Substitutions in a nanobody designed against a Fusobacterium thioredoxin family protein

The target is a thioredoxin family protein from Fusobacterium.

Target sequence: MDMKELNTFEQLKEKVDTEEKVLIFITNDFCSVCHADLPRIDKLCEKHNFPAYHVNITNKPMVAGQFTLFSVPAVILFFKGKEYHRQVHIIDFKELEYRIEELKNAPLED

Starting nanobody, numbered sequentially along the chain: DVQLVESGGGLVQPGGSLRLSCAASGRTFSTYAMGWFRQAPGKEREFIGAINSSGTVIYYALSEYGRFTISRDNSKNTLYLQMNSLRPEDTAVYYCAAGPSLSDMRPEDVDYWGQGTLVTVSS

A model of the two together, with the target as the first chain:
């Protein structure tokens, strides 16, 4: 599994609105920690067969504004188009894996 | 030691919005993980969501995600719950809670509770 990059707000909205569960990993060009975290996010999502997408928000103010983000790296888990979980600044991978497993085990009808 | 006071409850029509606040006094607010719970008449106290001490990690109960947003402002010693698209089923007393970590946001592990604020969603 590879983490595909989304380049527009419309692509991002489509994935959030249509995927039952999805991880969005948010970076910018100036974030060295993001570079180190990206492969860790990718491996974690591959392990769990969890849909994941990467968004680089450099020069994309509409996308950044949609997330109300002031810091990268950021990771957001969406369930049925709604934000379930968010982390910013420093990613706690143990907490992230726990939240991914919660969504994998969530009832299909809510 | 720590006192938590919720405010912002009231009567609101279905589809409406309401922002609850939880003001903390006493010991340092910024060292606590915070959470929101609610209790409808005749029901058990229900977890809504939680936020860590720095505000950098948030999660919600699977049943409450998407309509509610938790935030905190450590400079004002205040926790917030923004509630949108309210439904009659959201009628309850809403409580804020404080504990040492996100893992301690179960009712038996909460260190401090607020007194609650009533939200009524009715036409």
């Amino acid at each position: 599994m590879d983490m595909k990059e989304l380049n527009t707000f419309e692509q991002l909205k489509e994935k959030v609105d249509t995927e039952e569960k999805v991880l969005i990993f948010i970076t910018n060009d100036f974030c060295s920690v993001c570079h180190a975290d990206l492969p860790r996010i990718d491996k974690l999502c591959e392990k769990h067969n969890f849909p994941a997408y990467h968004v680089n928000i450099t020069n994309k103010p509409m996308v950044a504004g949609q997330f109300t983000l002031f810091s990268v790296p950021a990771v957001i888990l969406f369930f049925k188009g709604k934000e379930y979980h968010r982390q910013v600044h420093i990613i706690d991978f143990k907490e992230l894996e726990y939240r991914i497993e919660e969504l994998k085990n969530a009832p299909l009808e809510d | 030691d720590v006192q938590l006071v919720e405010s912002g409850g009231g009567l609101v029509q279905p589809g409406g919005s309401l922002r609850l606040s939880c003001a903390a006094s006493g010991r340092t607010f910024s060292t606590y993980a915070m959470g929101w719970f609610r209790q409808a008449p005749g029901k058990e106290r229900e977890f809504i969501g939680a936020i860590n001490s720095s505000g950098t990690v948030i999660y919600y109960a699977l049943s409450e995600y998407g309509r509610f947003t938790i935030s905190r402002d450590n400079s004002k010693n205040t926790l917030y719950l923004q509630m949108n698209s309210l439904r009659p089923e959201d009628t309850a007393v809403y409580y804020c809670a404080a504990g040492p970590s996100l893992s301690d946001m179960r009712p038996e592990d909460v260190d401090y509770w607020g007194q609650g604020t009533l939200v009524t969603v009715s036409s």

Every binding outcome here, like every structure, comes from a prediction of the interface rather than from a measurement.

1. I58L, in CDR2 of the binder, comes out far behind the starting design, which is the first baseline, in the prediction. I58 hydrogen-bonds through its backbone to target H85 and to the backbone of target R86, whereas the leucine variant cannot be placed reliably on the target. Leucine has the same backbone groups, so side-chain shape may matter here, although the contacts do not show how.

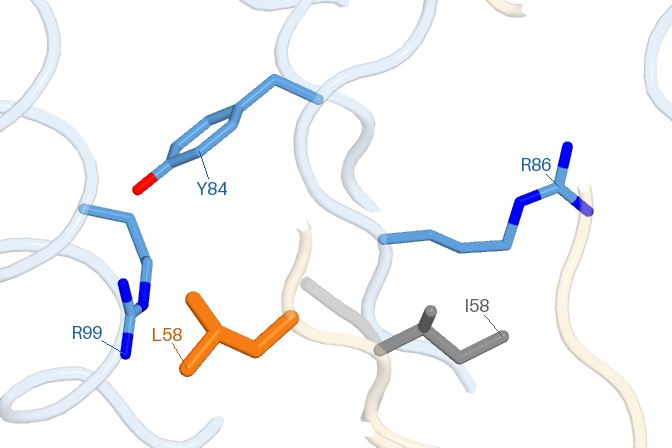
I58L overlaid on the baseline pose near target Y84, R86 and R99, with the old side chain gray, the new one orange and target residues blue. In every panel, a dashed line is a polar contact in that particular model; only those that persist from model to model count as bonds in the text.

2. With S53W, also in CDR2, computed binding goes down sharply. Binder S53 has no stable contact with the target, yet tryptophan leaves the complex without a dependable pose. No lost contact of the serine explains this; possibly the large indole ring disturbs the shape of the loop.

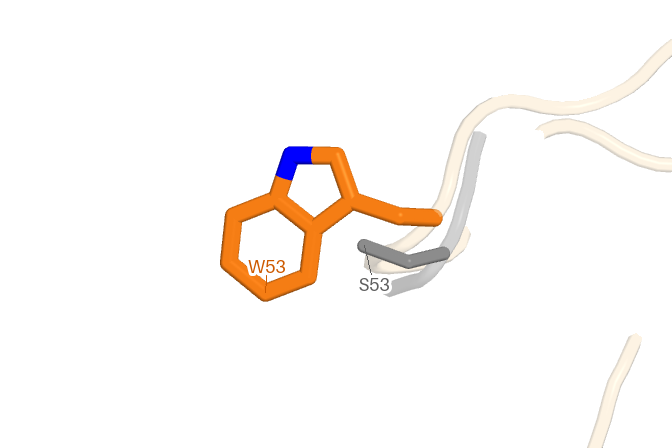
S53W in the binder, with no target residue near enough to be drawn.

3. T56I/L102F, spanning CDR2 and CDR3, falls far behind in the prediction. In the baseline, binder T56 rests against target V88 and shares a backbone hydrogen bond with it, while binder L102 only grazes target E95. The variant's placement is uncertain, so its contacts cannot be compared, and the loss cannot be assigned to either substitution.

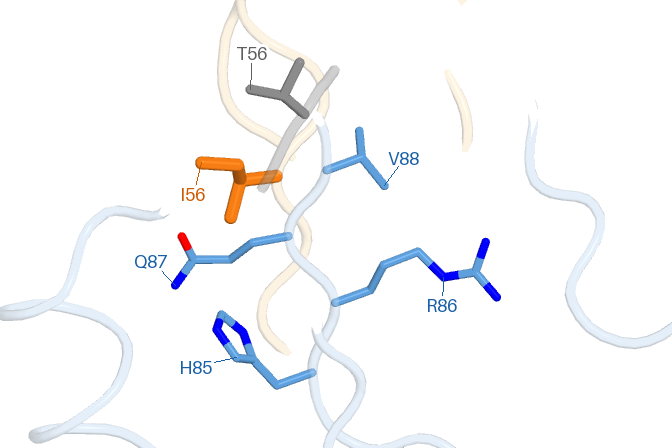
T56I overlaid on the baseline pose, with target H85, R86, Q87 and V88.

4. S53W/T56G lowers computed binding by a wide margin, and no trustworthy pose emerges. Glycine removes the binder side chain that lay against target V88 and may loosen the backbone that pairs with it. However, S53W alone produces a large drop in round 2, so this round says little about glycine itself.

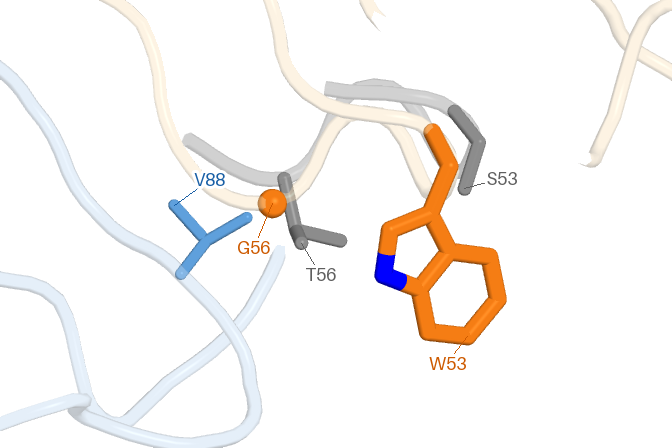
T56G and S53W in the binder, with target V88.

5. For I58M/Y59G, the prediction puts the variant far behind the baseline. These CDR2 neighbors supply backbone hydrogen bonds to target H85 and R86 (from I58) and packing against target R99 (from Y59). The variant has no well-defined position on the target. Removing an aromatic ring from beside an arginine is a plausible cost, but it is not separated from the effect of methionine.

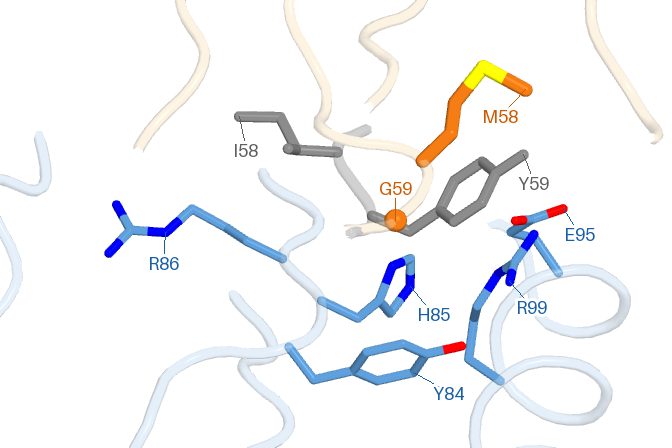
I58M and Y59G overlaid on the baseline pose, with target Y84, H85, R86, E95 and R99.

6. V57Y/I58V sends computed binding steeply down. Binder V57 lies against target Q87, next to the backbone hydrogen bonds of binder I58, and after the change the complex cannot be modelled with confidence. Tyrosine may be too bulky where the two chains run so close, though the shorter side chain at 58 could also contribute.

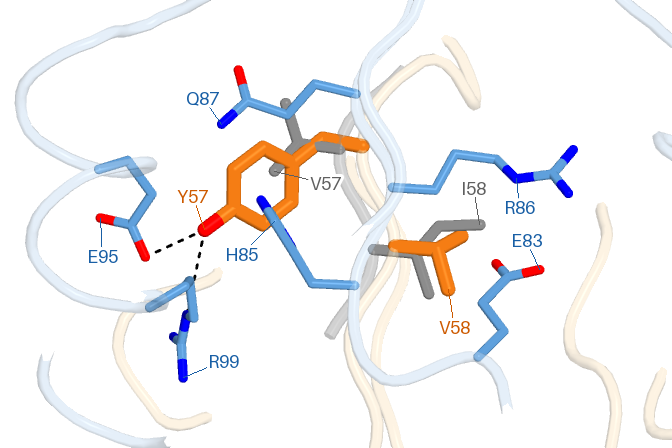
V57Y and I58V, with target E83, H85, R86, Q87, E95 and R99.

7. T56S/I58F ends far behind in the prediction. Both original residues pair with the target backbone, T56 at V88 and I58 at R86. Serine gives up a methyl group and phenylalanine adds a rigid, nonpolar ring, but without a reliable pose there are no new contacts to indicate which change matters.

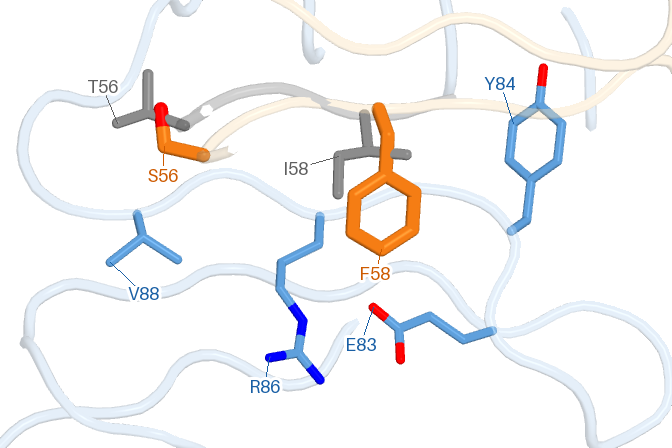
I58F and T56S, with target E83, Y84, R86 and V88.

8. With I58P/D109S, computed binding goes far down and the binder's placement is again unresolved. D109, in CDR3, has no persistent target contact. Proline lacks an amide hydrogen and restricts the main chain, so it probably interferes with the pairing between binder position 58 and target R86, although it is not tested alone.

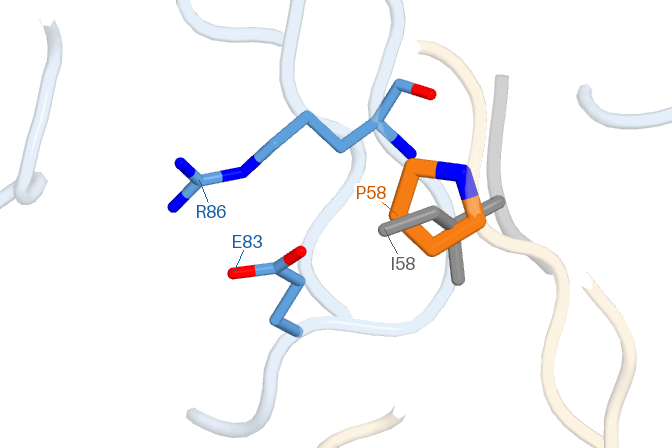
I58P overlaid on the baseline pose, with target E83 and R86.

9. V57S comes out far ahead in the prediction and becomes the baseline. Where valine packed against target Q87, serine makes only light contact with target H85, R86, Q87 and E95. Elsewhere, binder S103 in CDR3 gains a hydrogen bond to target E95. A small polar residue probably suits these polar surroundings better than a branched hydrophobic one, and may let both loops settle against the target.

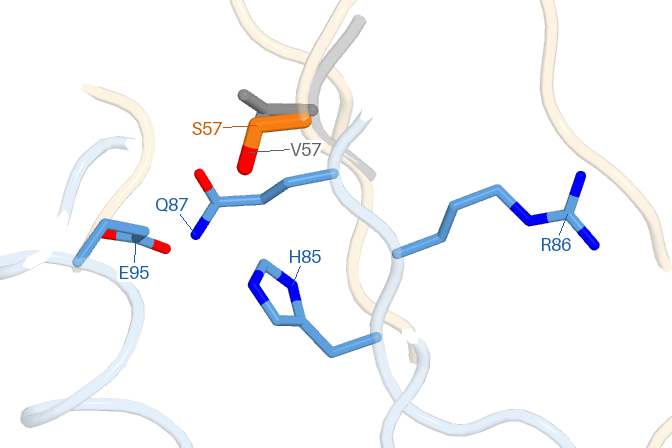
V57S, with target H85, R86, Q87 and E95.

10. S57H takes computed binding far below the new baseline. In place of serine's light contacts, histidine packs against target Q87 and hydrogen-bonds both to it and to the backbone of target I90. Meanwhile, binder T56 loses its packing against target V88, and binder S103 its hydrogen bond to target E95. The larger side chain appears to gain local contacts at the expense of the surrounding fit.

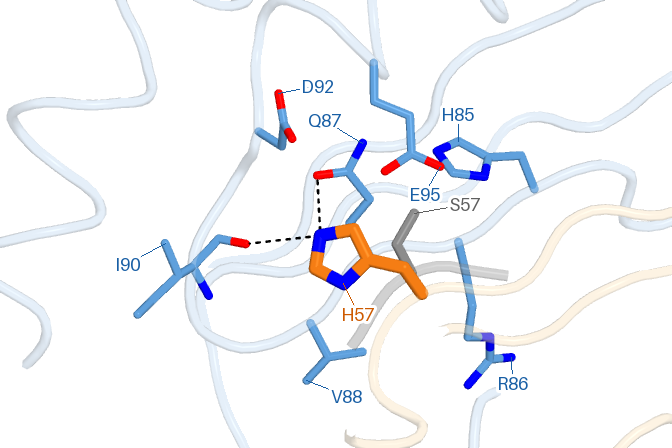
S57H, with target H85, R86, Q87, V88, I90, D92 and E95.

11. I58W/L102R moves ahead in the prediction, and both substitutions join V57S in the baseline. W58 keeps the backbone hydrogen bonds to target H85 and R86, adds a hydrogen bond to target E83, and lies against target R86 and V88. In CDR3, L102 had packed against target E95, whereas R102 has no lasting contact. Binder D104 gains a salt bridge with target R99, along with packing and a hydrogen bond to target Y98. The indole, with its broad face and NH donor, seems well suited to this strand, but R102 may help reposition CDR3, so the gain belongs to the pair.

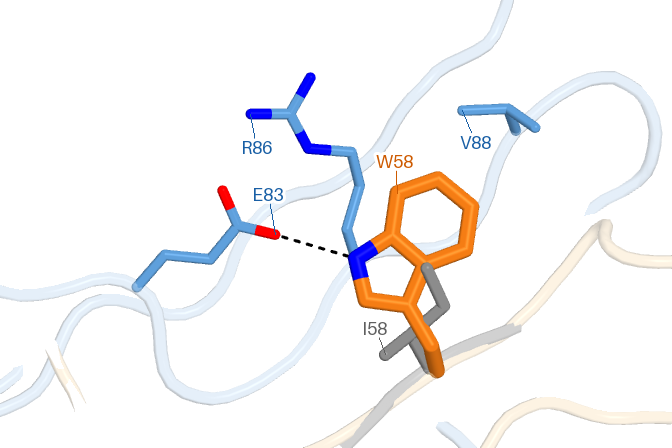
I58W, with target E83, R86 and V88.

12. G55Y, in CDR2, brings a large fall in computed binding. Glycine and tyrosine alike only brush target V88, while target E95 loses its hydrogen bond from binder S103 and gains one from binder S57. The contacts at position 55 do not explain the fall. The loop may need a backbone conformation that glycine adopts more easily.

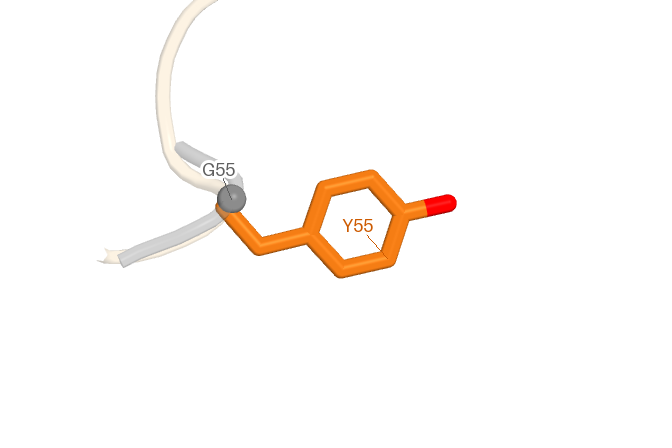
G55Y in the binder, with no target residue close enough to appear.

13. S103T, in CDR3, finishes about level in the prediction, and the baseline keeps serine. Threonine preserves the packing against target Y98 and the backbone hydrogen bond to target R99. It loses the hydrogen bond to target E95, which binder S57 picks up. The same exchange occurs in round 12, so it is unlikely by itself to account for the loss there.

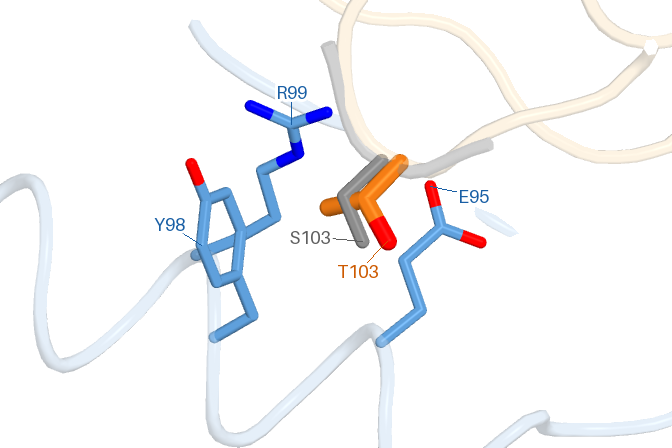
S103T, with target E95, Y98 and R99.

14. Y59Q drops far behind in the prediction. Like tyrosine, glutamine sits against target H85 and R99, and it adds a hydrogen bond to R99. Binder S103, however, loses its hydrogen bonds to target R99 and E95, with binder S57 taking over at E95. The aromatic ring may hold R99 where CDR3 can reach it, a role that an extra hydrogen bond does not seem to replace.

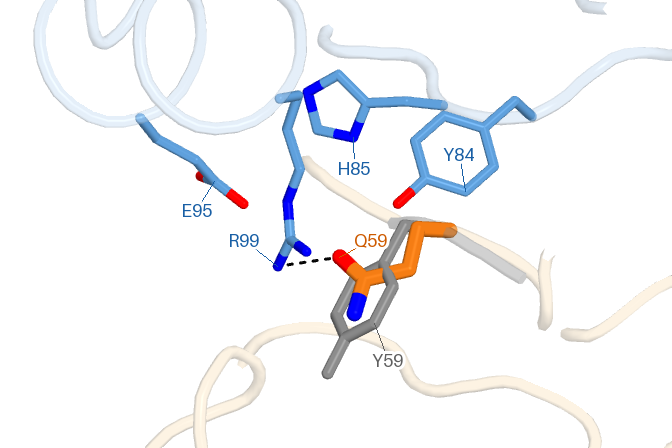
Y59Q, with target Y84, H85, E95 and R99.

15. With Y59E, computed binding goes down heavily, and no credible pose remains. Glutamate might be expected to pair with target R99, but it gives up the ring that lay against that residue and target H85, and it brings a negative charge near target E95. Together with round 14, this suggests that tyrosine's shape matters more than a polar partner for the arginine.

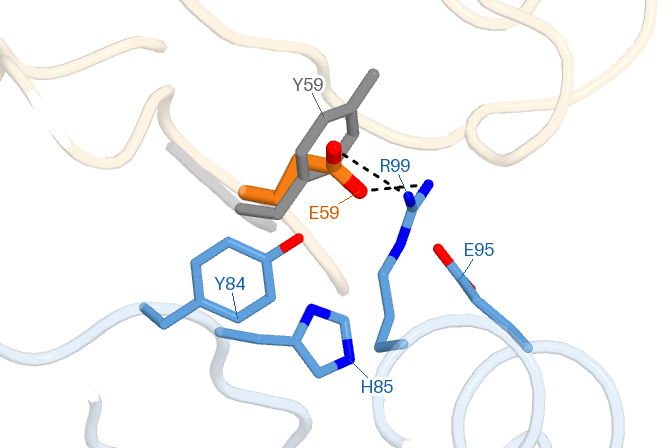
Y59E, with target Y84, H85, E95 and R99.

16. W58K comes out far behind in the prediction. Lysine retains the backbone hydrogen bonds and the packing against target R86, but loses the hydrogen bond to target E83 and the packing against target V88. The binder shifts, and its S103 no longer bonds to target E95. This single substitution supports a contribution from the tryptophan side chain; a flexible cation beside R86 is probably a poor replacement for a flat ring.

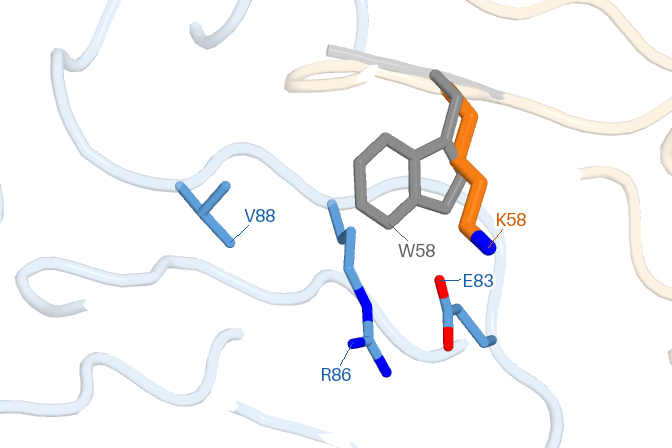
W58K, with target E83, R86 and V88.

17. W58K/D104Q cuts computed binding greatly. K58 keeps only its backbone hydrogen bonds. Binder Q104 still hydrogen-bonds to target Y98 and avoids aspartate's like-charge approach to target E102, but loses the packing against Y98 and the salt bridge with target R99. The pose moves, and binder S103 loses its contacts with target E95, Y98 and R99. Because W58K is already very costly alone, the share due to D104Q is unknown.

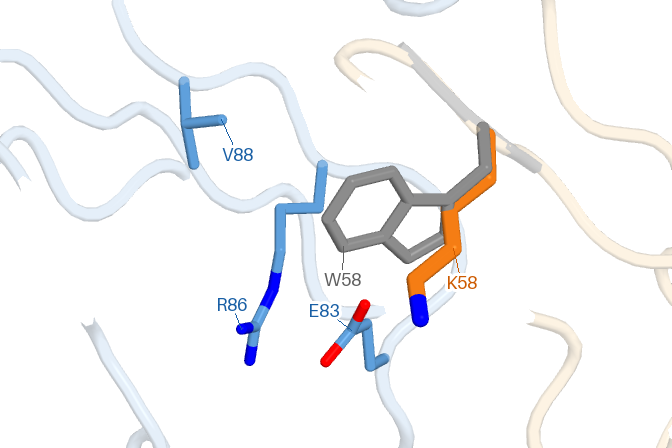
W58K in the double variant, with target E83, R86 and V88.

18. S103G/D104Y, both in CDR3, trails the baseline in the prediction. Glycine only skims target E95 and R99, where serine hydrogen-bonded to both and packed against target Y98. Tyrosine at 104 still lies against Y98 but lacks aspartate's hydrogen bond to it and the salt bridge with R99. Packing alone seems not to replace this polar network on the target helix, though the two substitutions are not separated.

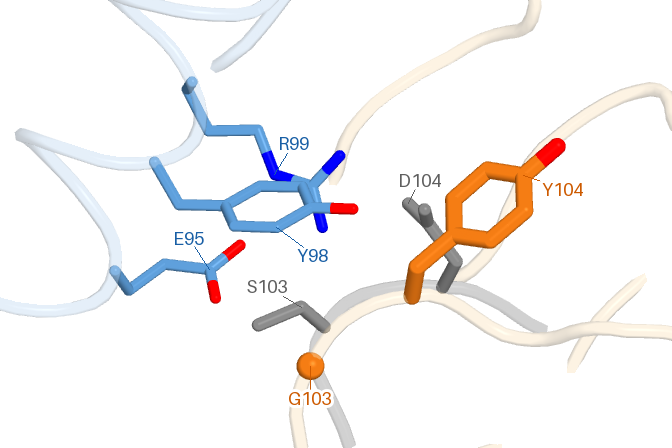
S103G and D104Y, with target E95, Y98 and R99.

19. With T56G/Y59H, computed binding goes down markedly. G56 loses the backbone hydrogen bond to target V88 and stays in only faint contact with it and target R86. H59 keeps the packing against target H85 and R99 and adds a hydrogen bond to R99. Binder S57 gains a hydrogen bond to the V88 backbone, and binder R102 a salt bridge with target E95. Against this, binder S103 loses its hold on target Y98 and R99, and binder D104 its hydrogen bond to Y98. As in round 14, a new bond to R99 accompanies lost CDR3 contacts, but either substitution could be responsible.

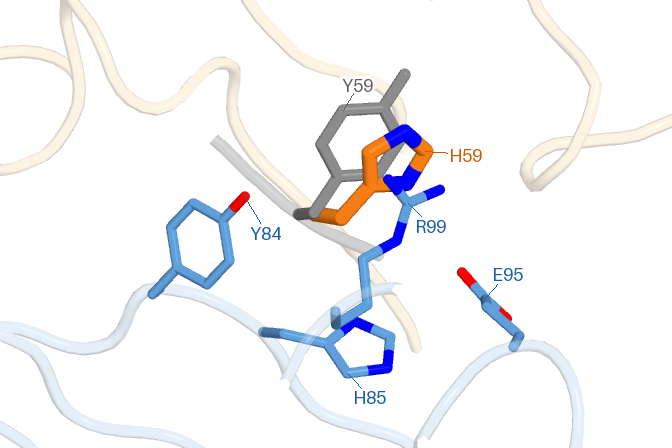
Y59H, with target Y84, H85, E95 and R99.

The best design overall is V57S/I58W/L102R, the baseline since round 11. It comes out far ahead of the starting nanobody in the prediction, and its interface is modelled with confidence.

Final sequence: DVQLVESGGGLVQPGGSLRLSCAASGRTFSTYAMGWFRQAPGKEREFIGAINSSGTSWYYALSEYGRFTISRDNSKNTLYLQMNSLRPEDTAVYYCAAGPSRSDMRPEDVDYWGQGTLVTVSS

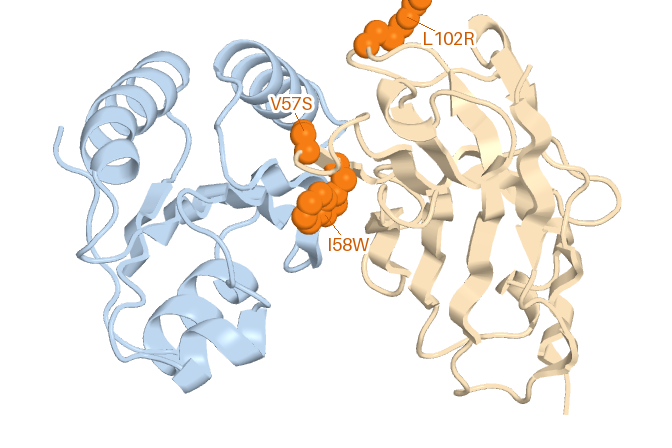
The whole final complex, with the target pale blue, the binder pale orange and the side chains that differ from the start as orange spheres.

The predictions favor a binder that pairs its backbone with the target strand from Y84 to V88, through binder T56, W58 and Y60. The framework extends this surface: Y60 packs against target E83 and Y84, L62 against target F79 and Y84, and Y65 against target F79 and K82. These three framework residues are never varied, so their preferences are untested.

Within CDR2, the favored side chains are a small polar serine at 57, a tryptophan at 58 that spans target E83, R86 and V88, and a tyrosine at 59 against target H85 and R99. In CDR3, serine or threonine at 103 and aspartate at 104 suit the target helix around Y98 and R99, although the evidence for aspartate comes only from paired substitutions. Binder R102 is carried forward without a demonstrated benefit of its own.

The predictions disfavor bulky rings at binder positions 53, 55 and 57, leucine or lysine at 58, and glutamine or glutamate at 59. Every variant that replaces T56 also falls behind, though always with a second substitution present. An added hydrogen bond is not enough to raise computed binding, which is highest when the strand pairing and the CDR3 contacts with the helix hold together.